# Tuning a minibinder against an antibiotic biosynthesis monooxygenase

The binder covers a mostly helical surface of a Microbacteriaceae antibiotic biosynthesis monooxygenase, extending onto a neighbouring loop and strand. Nonpolar side chains run through this patch, with acidic ones around its edges. All structures and binding changes described here come from computed models of each variant's interface, not from measurement.

Target sequence: MTTEHLIVVAIATAQAGREAELKSRLEGVATASWDEPGVVSYAVHDLRDAPGSFMMVEVYASQKAFDAHLETPHVTALIADLGSLVEGELVVHQGVATDFSHGPKGVL

Starting binder, 72 residues: SRRARLRALARRVGKARVRNFPNQQLDWRAVVRSAAKQPGGDGFSSPEEEEEILREALSAAEEVREERRRAQ

The two are predicted to dock like this:
């Protein structure tokens, strides 16, 4: 089996009064992540039905690439500050494409 | 102090990683090296300091794991 892209969806909900700061920090992590060779994409979204929550859709070349991402200084800096920026904990899901014939619009 | 800040940072990182990524296997030495490269830091002053900071992060991570086991 060839290496499959790993898709990560992460939701971060800002603590009250920290919304702009969290958004800025997430965008900084996205910018730094674009320099990682294992990051296929990293995109920050406003969560439309919950203002102050942000959804990251991330695509990694492999599980190893995601492990490396979590070990970078830019992710480590954000992780260190989650207790003062994020309400509760991150919601994180990881997935791979299902085993069916994906057309060009079905791949990330 | 710098050393006290590194220990506090390592513990904060250790706890946050287990809380937010409880099933993720990590290279904890890489994690603490990344933490030591934050602004104002120049890595570790010695191999002994690196080992101390690694131990702090691992200890903090284990504290959270134990708290979660007790909550089960």
């Amino acid at each position: 089996m060839t290496t499959e892209h790993l898709i990560v969806v992460a939701i971060a909900t800002a603590q009250a009064g920290r919304e702009a700061e969290l958004k800025s920090r997430l965008e900084g992590v996205a910018t730094a992540s674009w320099d990682e060779p294992g990051v296929v994409s990293y995109a920050v979204h406003d969560l439309r039905d919950a203002p102050g929550s942000f959804m990251m859709v991330e695509v990694y070349a492999s599980q190893k690439a995601f492990d490396a991402h979590l070990e970078t200084p830019h992710v480590t800096a954000l992780i260190a500050d989650l207790g003062s920026l994020v309400e509760g904990e991150l919601v994180v899901h990881q997935g791979v494409a299902t085993d069916f014939s994906h057309g060009p619009k079905g791949v990330l | 102090s710098r050393r006290a800040r590194l220990r506090a940072l390592a513990r904060r990182v250790g706890k946050a990683r287990v809380r937010n990524f409880p099933n993720q296997q990590l290279d904890w030495r890489a994690v603490v090296r990344s933490a030591a490269k934050q602004p104002g830091g120049d890595g570790f002053s010695s191999p002994e300091e690196e080992e101390e900071i690694l131990r702090e992060a691992l200890s903090a991570a284990e504290e959270v794991r134990e708290e979660r086991r007790r909550a089960q």

The target's nonpolar stretch comprises F66, L70, I79, L82, L90 and V92, bordered by D67, E71 and E89, with P73, T76 and A80 alongside. The binder presents its first helix (including R12, R17 and N20), a loop (F21, Q24, L26) and its second helix (A30, S34). All mutations are in the binder, and each design is built on and compared with the working design, the best so far.

## 1. Q25I/L26I/A35Y

With Q25I/L26I/A35Y, the modelled interface deteriorates. Binder L26 rests against target L70, a contact isoleucine does not keep, and I25 loses glutamine's faint touch on target D67. Y35 gains packing against target T76, but binder D27 loses its backbone hydrogen bond to target E71. The loop's loosened hold may outweigh the gain.

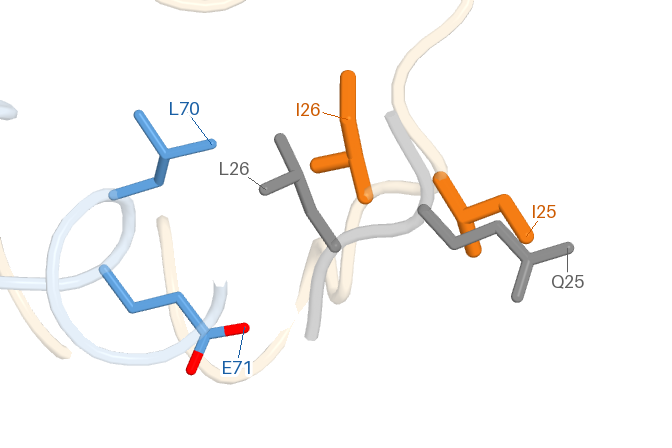
Binder L26I and Q25I near target L70 and E71, with old side chains gray, new ones orange and target residues blue. These views use one predicted model apiece and draw its polar contacts as dashes; the text goes by what most predictions agree on, which may be fewer bonds.

## 2. R17F/S34A/K37E

R17F/S34A/K37E is predicted to be beneficial. Binder R17 hydrogen-bonds to target T76 and the L70 backbone; phenylalanine gives up those bonds and lies against L70, T76 and I79. A34 likewise trades serine's bond to the target E71 backbone for contact with T72, keeping P73 and T76. Position 37 stays off the target. Nonpolar fit seems worth more here than the lost bonds, though no mutation can be credited alone. This becomes the working design.

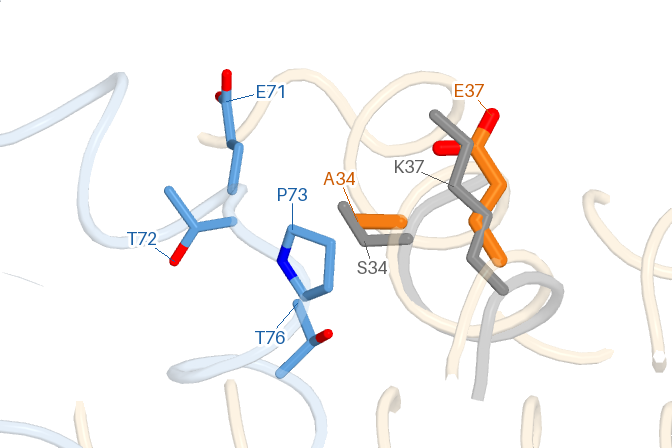
Binder S34A and K37E with target E71, T72, P73 and T76.

## 3. N20R/F21R

The predicted effect of N20R/F21R is strongly negative, and the binder can no longer be placed reliably. In the working design, N20 hydrogen-bonds to the target L90 backbone while F21 sits among target L70, I79, L90 and V92. Arginines would bring long, charged side chains into these nonpolar surroundings, a likely reason for the loss.

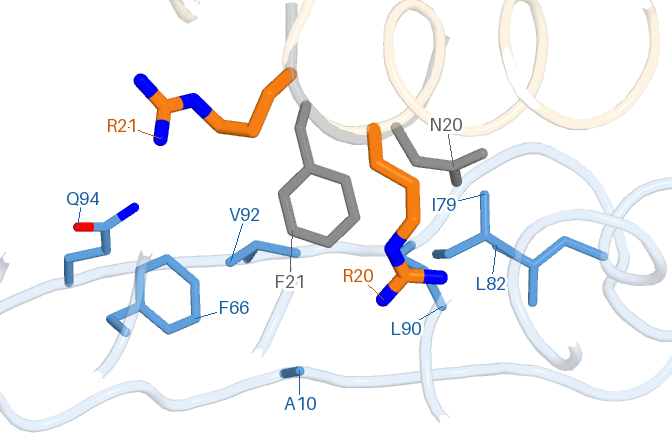
Binder N20R and F21R, laid onto the earlier pose, with target F66, I79, L82, L90 and V92.

## 4. F17W/A34L

F17W/A34L makes the modelled interface deteriorate sharply. Both side chains grow, yet W17 loses target T76 and L34 loses target T72. Binder R12 also drops its hydrogen bond to the target A80 backbone. The added bulk may hold the binder's helices away from the surface.

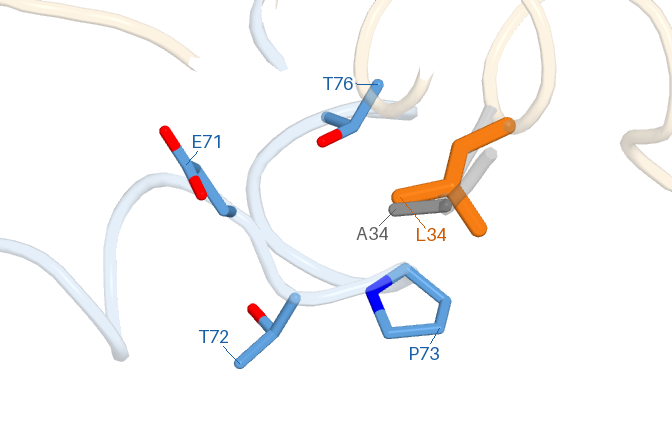
Binder A34L with target E71, T72, P73 and T76.

## 5. F21Y/A30V

F21Y/A30V is predicted to be neutral. Tyrosine keeps the ring's nonpolar partners and adds target F66, while V30 meets target E71 as alanine did. Binder A34 slips off target T72. Both substitutions appear tolerated together, but neither is carried forward.

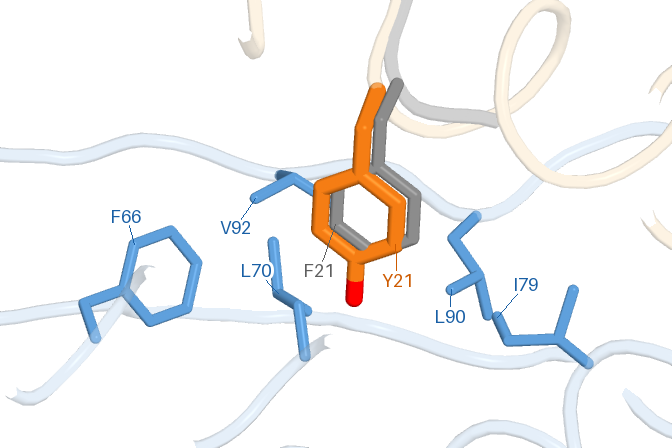
Binder F21Y with target F66, L70, I79, L90 and V92.

## 6. L26P/A34Q

For L26P/A34Q, the predicted effect is negative. Proline leaves target L70 and only grazes E71, and Q34 fails to keep target T72. Binder Q24 also loses its hydrogen bond to target D67, and F21 its contact with target V92. Proline restricts the backbone, so it may reshape the loop that carries both.

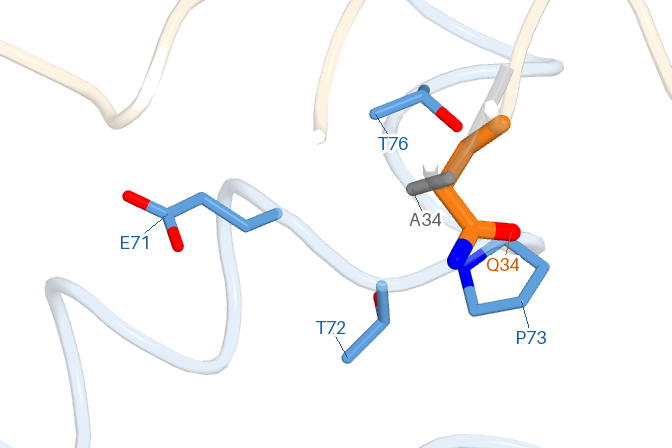
Binder A34Q with target E71, T72, P73 and T76.

## 7. V13N/F17W/A30M

V13N/F17W/A30M is predicted to be strongly deleterious. N13 and M30 retain target A80 and E71 respectively, and W17 adds target V75 to phenylalanine's partners, while binder A34 loses target T72. These contacts hardly explain so large a drop. Tryptophan, shared with design 4, is a suspect, though it is not isolated in either.

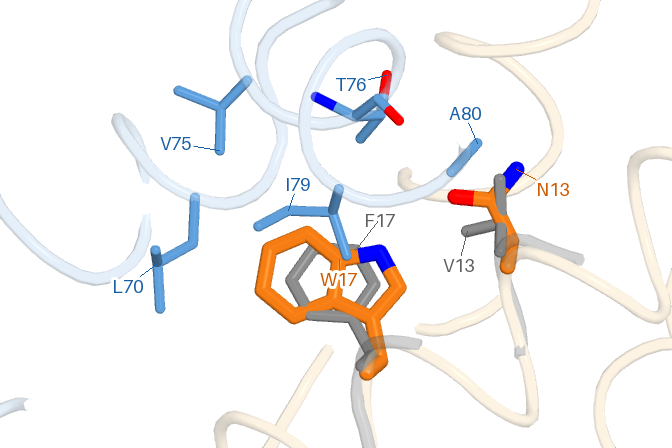
Binder F17W and V13N with target L70, V75, T76, I79 and A80.

## 8. F17Y/N20S/A34H

The modelled interface deteriorates with F17Y/N20S/A34H. Y17 hydrogen-bonds to target T76 and the L70 backbone, and H34 to the target E71 backbone, restoring bonds of the starting design. Serine at 20, however, loses asparagine's bond to the target L90 backbone, and binder F21 lets go of L90 too. The new bonds apparently cannot make up for a weaker hold there.

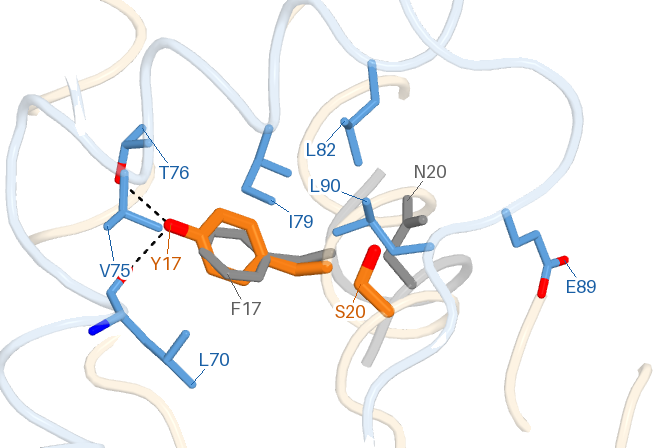
Binder F17Y and N20S with target L70, T76, I79, L82 and L90.

## 9. R19P/Q38E

R19P/Q38E has a large negative predicted effect. The contacts do not show why: P19 still meets target E89, and E38 keeps target A77 and adds P73. Proline lacks the amide hydrogen a helix uses and could disturb the first helix beside N20. Both mutations also make the binder more negative against an acid-rimmed patch.

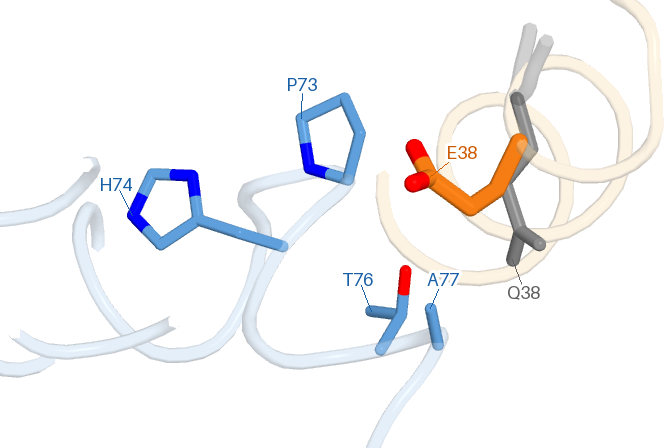
Binder Q38E with target P73, H74, T76 and A77.

## 10. F21Y/L26T

F21Y/L26T is predicted to be deleterious. Y21 makes the same contacts as in the neutral design 5, which casts suspicion on T26. The shorter, polar threonine loses target L70, and binder D27 loses its backbone bond to target E71, as happened with isoleucine at 26.

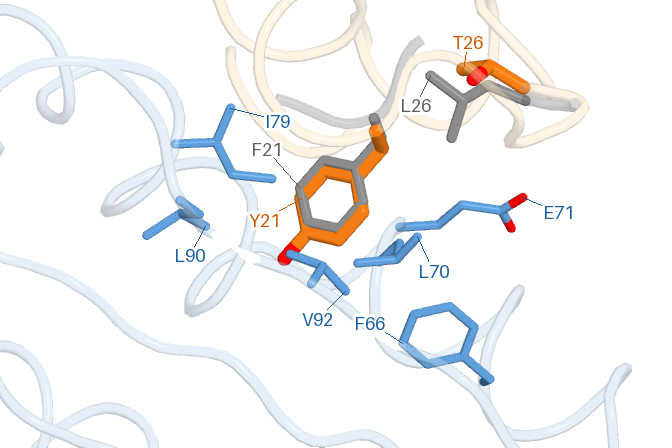
Binder F21Y and L26T with target F66, L70, E71, I79, L90 and V92.

## 11. N20L/A30G

With N20L/A30G, the modelled interface deteriorates markedly. Leucine is close to asparagine in size, but its side chain cannot hydrogen-bond to the target L90 backbone, and it also loses L82. Binder F21 shifts from target I79 and L90 toward F66, suggesting that N20 helps seat the ring. G30 only brushes target E71 and may weaken the second helix.

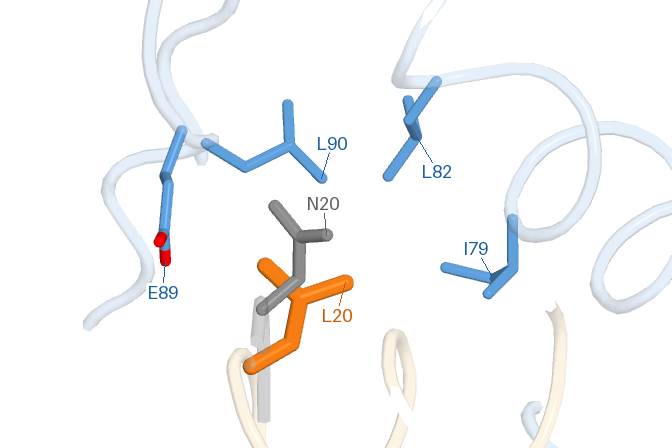
Binder N20L with target I79, L82, E89 and L90.

## 12. N20Q/F21L/Q24T

The predicted effect of N20Q/F21L/Q24T is strongly negative. Q20 preserves the bond to the target L90 backbone, but L21 retains only V92 of the ring's target partners, and T24 loses the bond to target D67. Keeping the amide at 20 is evidently not enough, and leucine probably covers too little of the nonpolar patch.

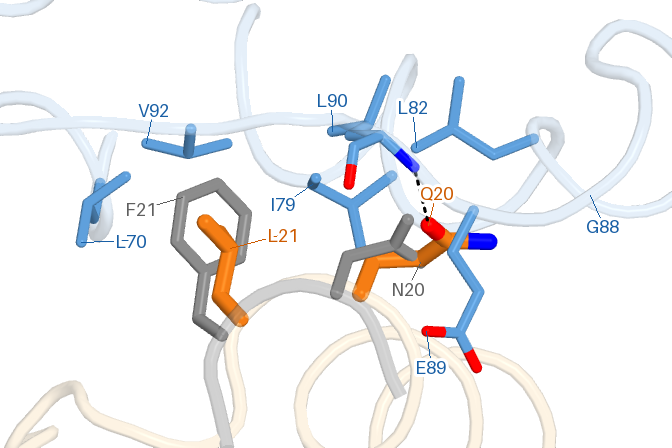
Binder N20Q and F21L with target L70, I79, L82, L90 and V92.

## 13. V18I/A35L

V18I/A35L improves the modelled interface. Position 18 makes no lasting target contact before or after, and L35 skims target T76 as alanine did. The gains lie elsewhere: binder R12 forms a salt bridge with target D81, and Q38 meets target P73 and hydrogen-bonds to T76. The larger side chains may act indirectly, by adjusting how the binder's helices sit. This is now the working design.

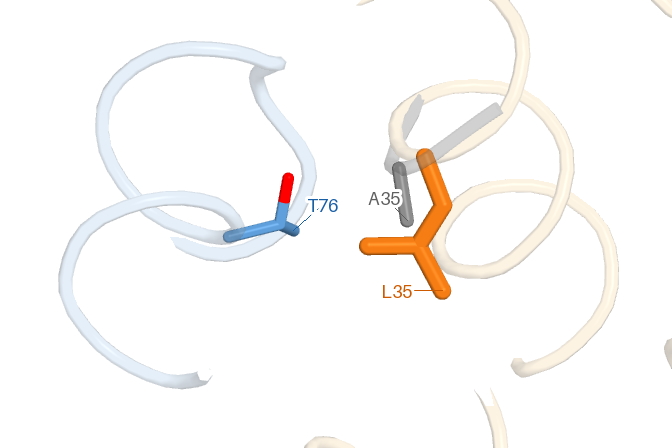
Binder A35L beside target T76.

## 14. R5E/G14A/L26P

R5E/G14A/L26P is predicted to be severely deleterious, leaving the binding mode uncertain. Of the replaced residues, only L26 engages the target, at L70. Proline there already accompanied a decline in design 6. The charge reversal at 5 or the added methyl at 14 could also disturb the binder itself.

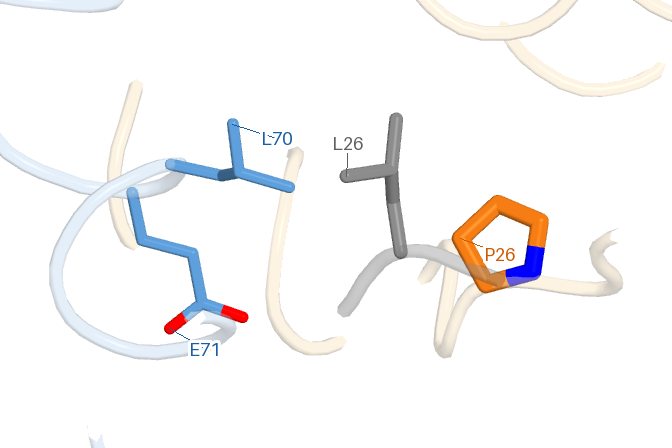
Binder L26P with target L70 and E71.

## 15. V13A/N23G/Q25R

The modelled interface deteriorates drastically with V13A/N23G/Q25R, and no dependable placement emerges. Binder V13 lies against target A80 in the working design, while N23 and Q25 make no sustained target contact. The old contacts explain little, although glycine and arginine might alter the loop that positions F21, Q24 and L26.

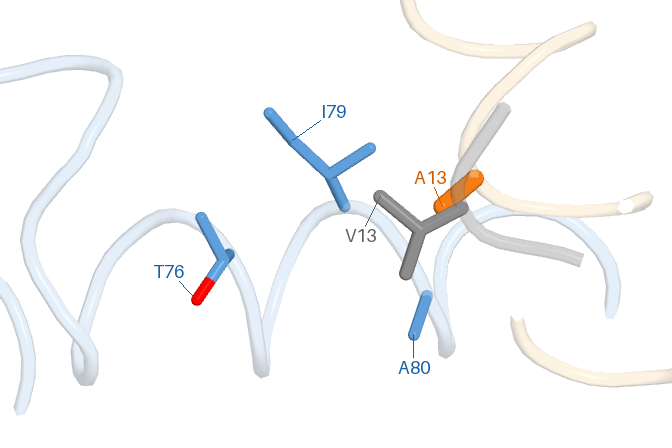
Binder V13A with target T76, I79 and A80.

## 16. R19M/N20S/A34M

R19M/N20S/A34M has a strongly negative predicted effect. M19 nearly loses target E89, S20 again gives up the bond to the target L90 backbone, and M34 keeps only target P73. Binder F21 comes away from target I79 and L90, resembling the shift seen with leucine at 20. The binder seems to loosen at both ends of the patch.

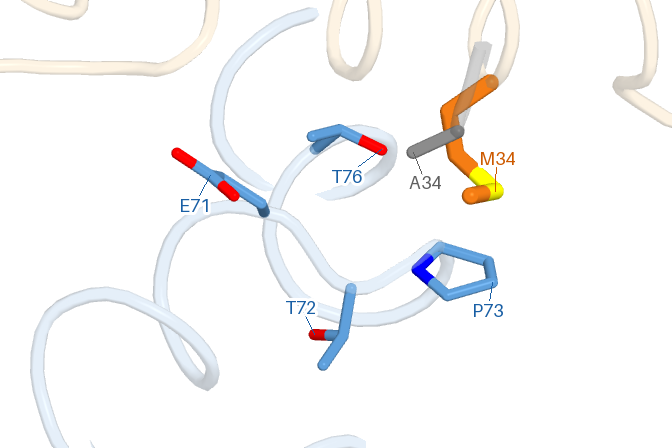
Binder A34M with target E71, T72, P73 and T76.

## 17. F17I/F21R/A34V

F17I/F21R/A34V is predicted to be highly deleterious, and the model cannot settle on a bound arrangement. Both binder rings that cover target L70 and I79 are gone, and a branched side chain replaces alanine by target P73. As in design 3, a charge at 21 is a plausible cause.

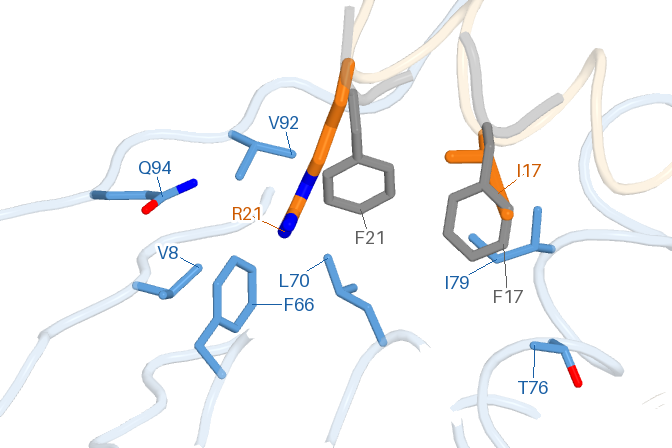
Binder F21R and F17I, laid onto the earlier pose, with target F66, L70, T76, I79 and V92.

## 18. V13A/P39L

V13A/P39L leaves the modelled interface essentially unchanged. Alanine still reaches target A80, position 39 stays clear of the target, and binder E37 picks up target P73. Since V13A is tolerated here, the loop mutations become the likelier cause of the decline in design 15. The working design is retained.

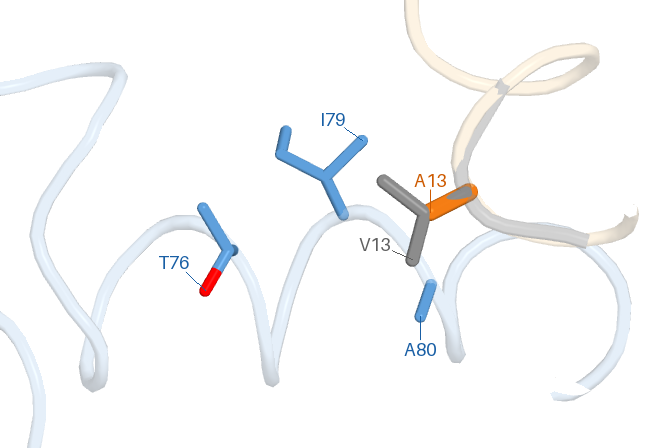
Binder V13A with target T76, I79 and A80.

## 19. V13I/F17Y/Q24G

For V13I/F17Y/Q24G, the predicted effect is large and negative. I13 extends from target A80 to T76 and I79, and Y17 again bonds to target T76 and the L70 backbone. However, G24 abandons target D67 and L70, and binder Q38 loses its bond to T76. Glycine may slacken the loop, though crowding near T76 could also contribute.

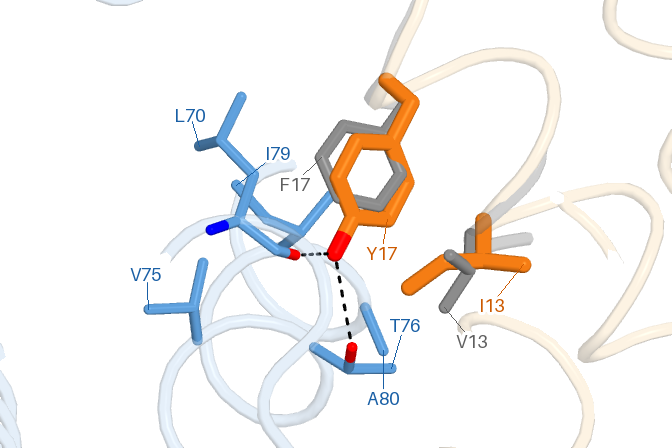
Binder F17Y and V13I with target L70, V75, T76, I79 and A80.

## What this target wants

The best design overall is design 13, carrying R17F/V18I/S34A/A35L/K37E. Its modelled interface is confident and greatly improved over the start.

Final sequence: SRRARLRALARRVGKAFIRNFPNQQLDWRAVVRALAEQPGGDGFSSPEEEEEILREALSAAEEVREERRRAQ

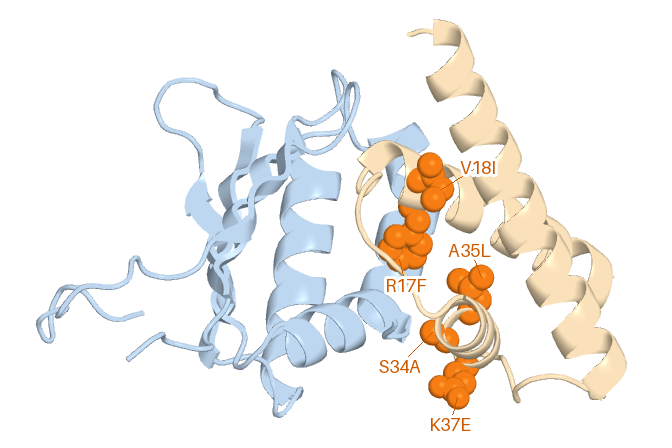
The whole final complex, with the target pale blue, the binder pale orange and side chains that differ from the start as orange spheres.

Because mutations always arrive in groups, preferences at single positions remain inferences. The predictions favor aromatic rings at binder 17 and 21 over target L70 and I79: phenylalanine at 17, and phenylalanine or tyrosine at 21, reaching L90 and V92. Around them, they favor asparagine at 20 bonding to the target L90 backbone, glutamine at 24 bonding to target D67, and leucine at 26 against target L70.

Alanine is the favored residue at binder 34, facing target T72, P73 and T76, while alanine or valine appears acceptable at 13 and 30. Binder R12 and Q38 secure the edge through target D81 and T76, contacts that appear once isoleucine at 18 and leucine at 35 are in place.

The predictions argue against tryptophan at 17, arginine or leucine at 21, bulk at 34, losing the amides at 20 and 24, and introducing proline or glycine in or near the contact loop. They reward a well-seated nonpolar centre, and extra hydrogen bonds or larger side chains do not reliably substitute for it.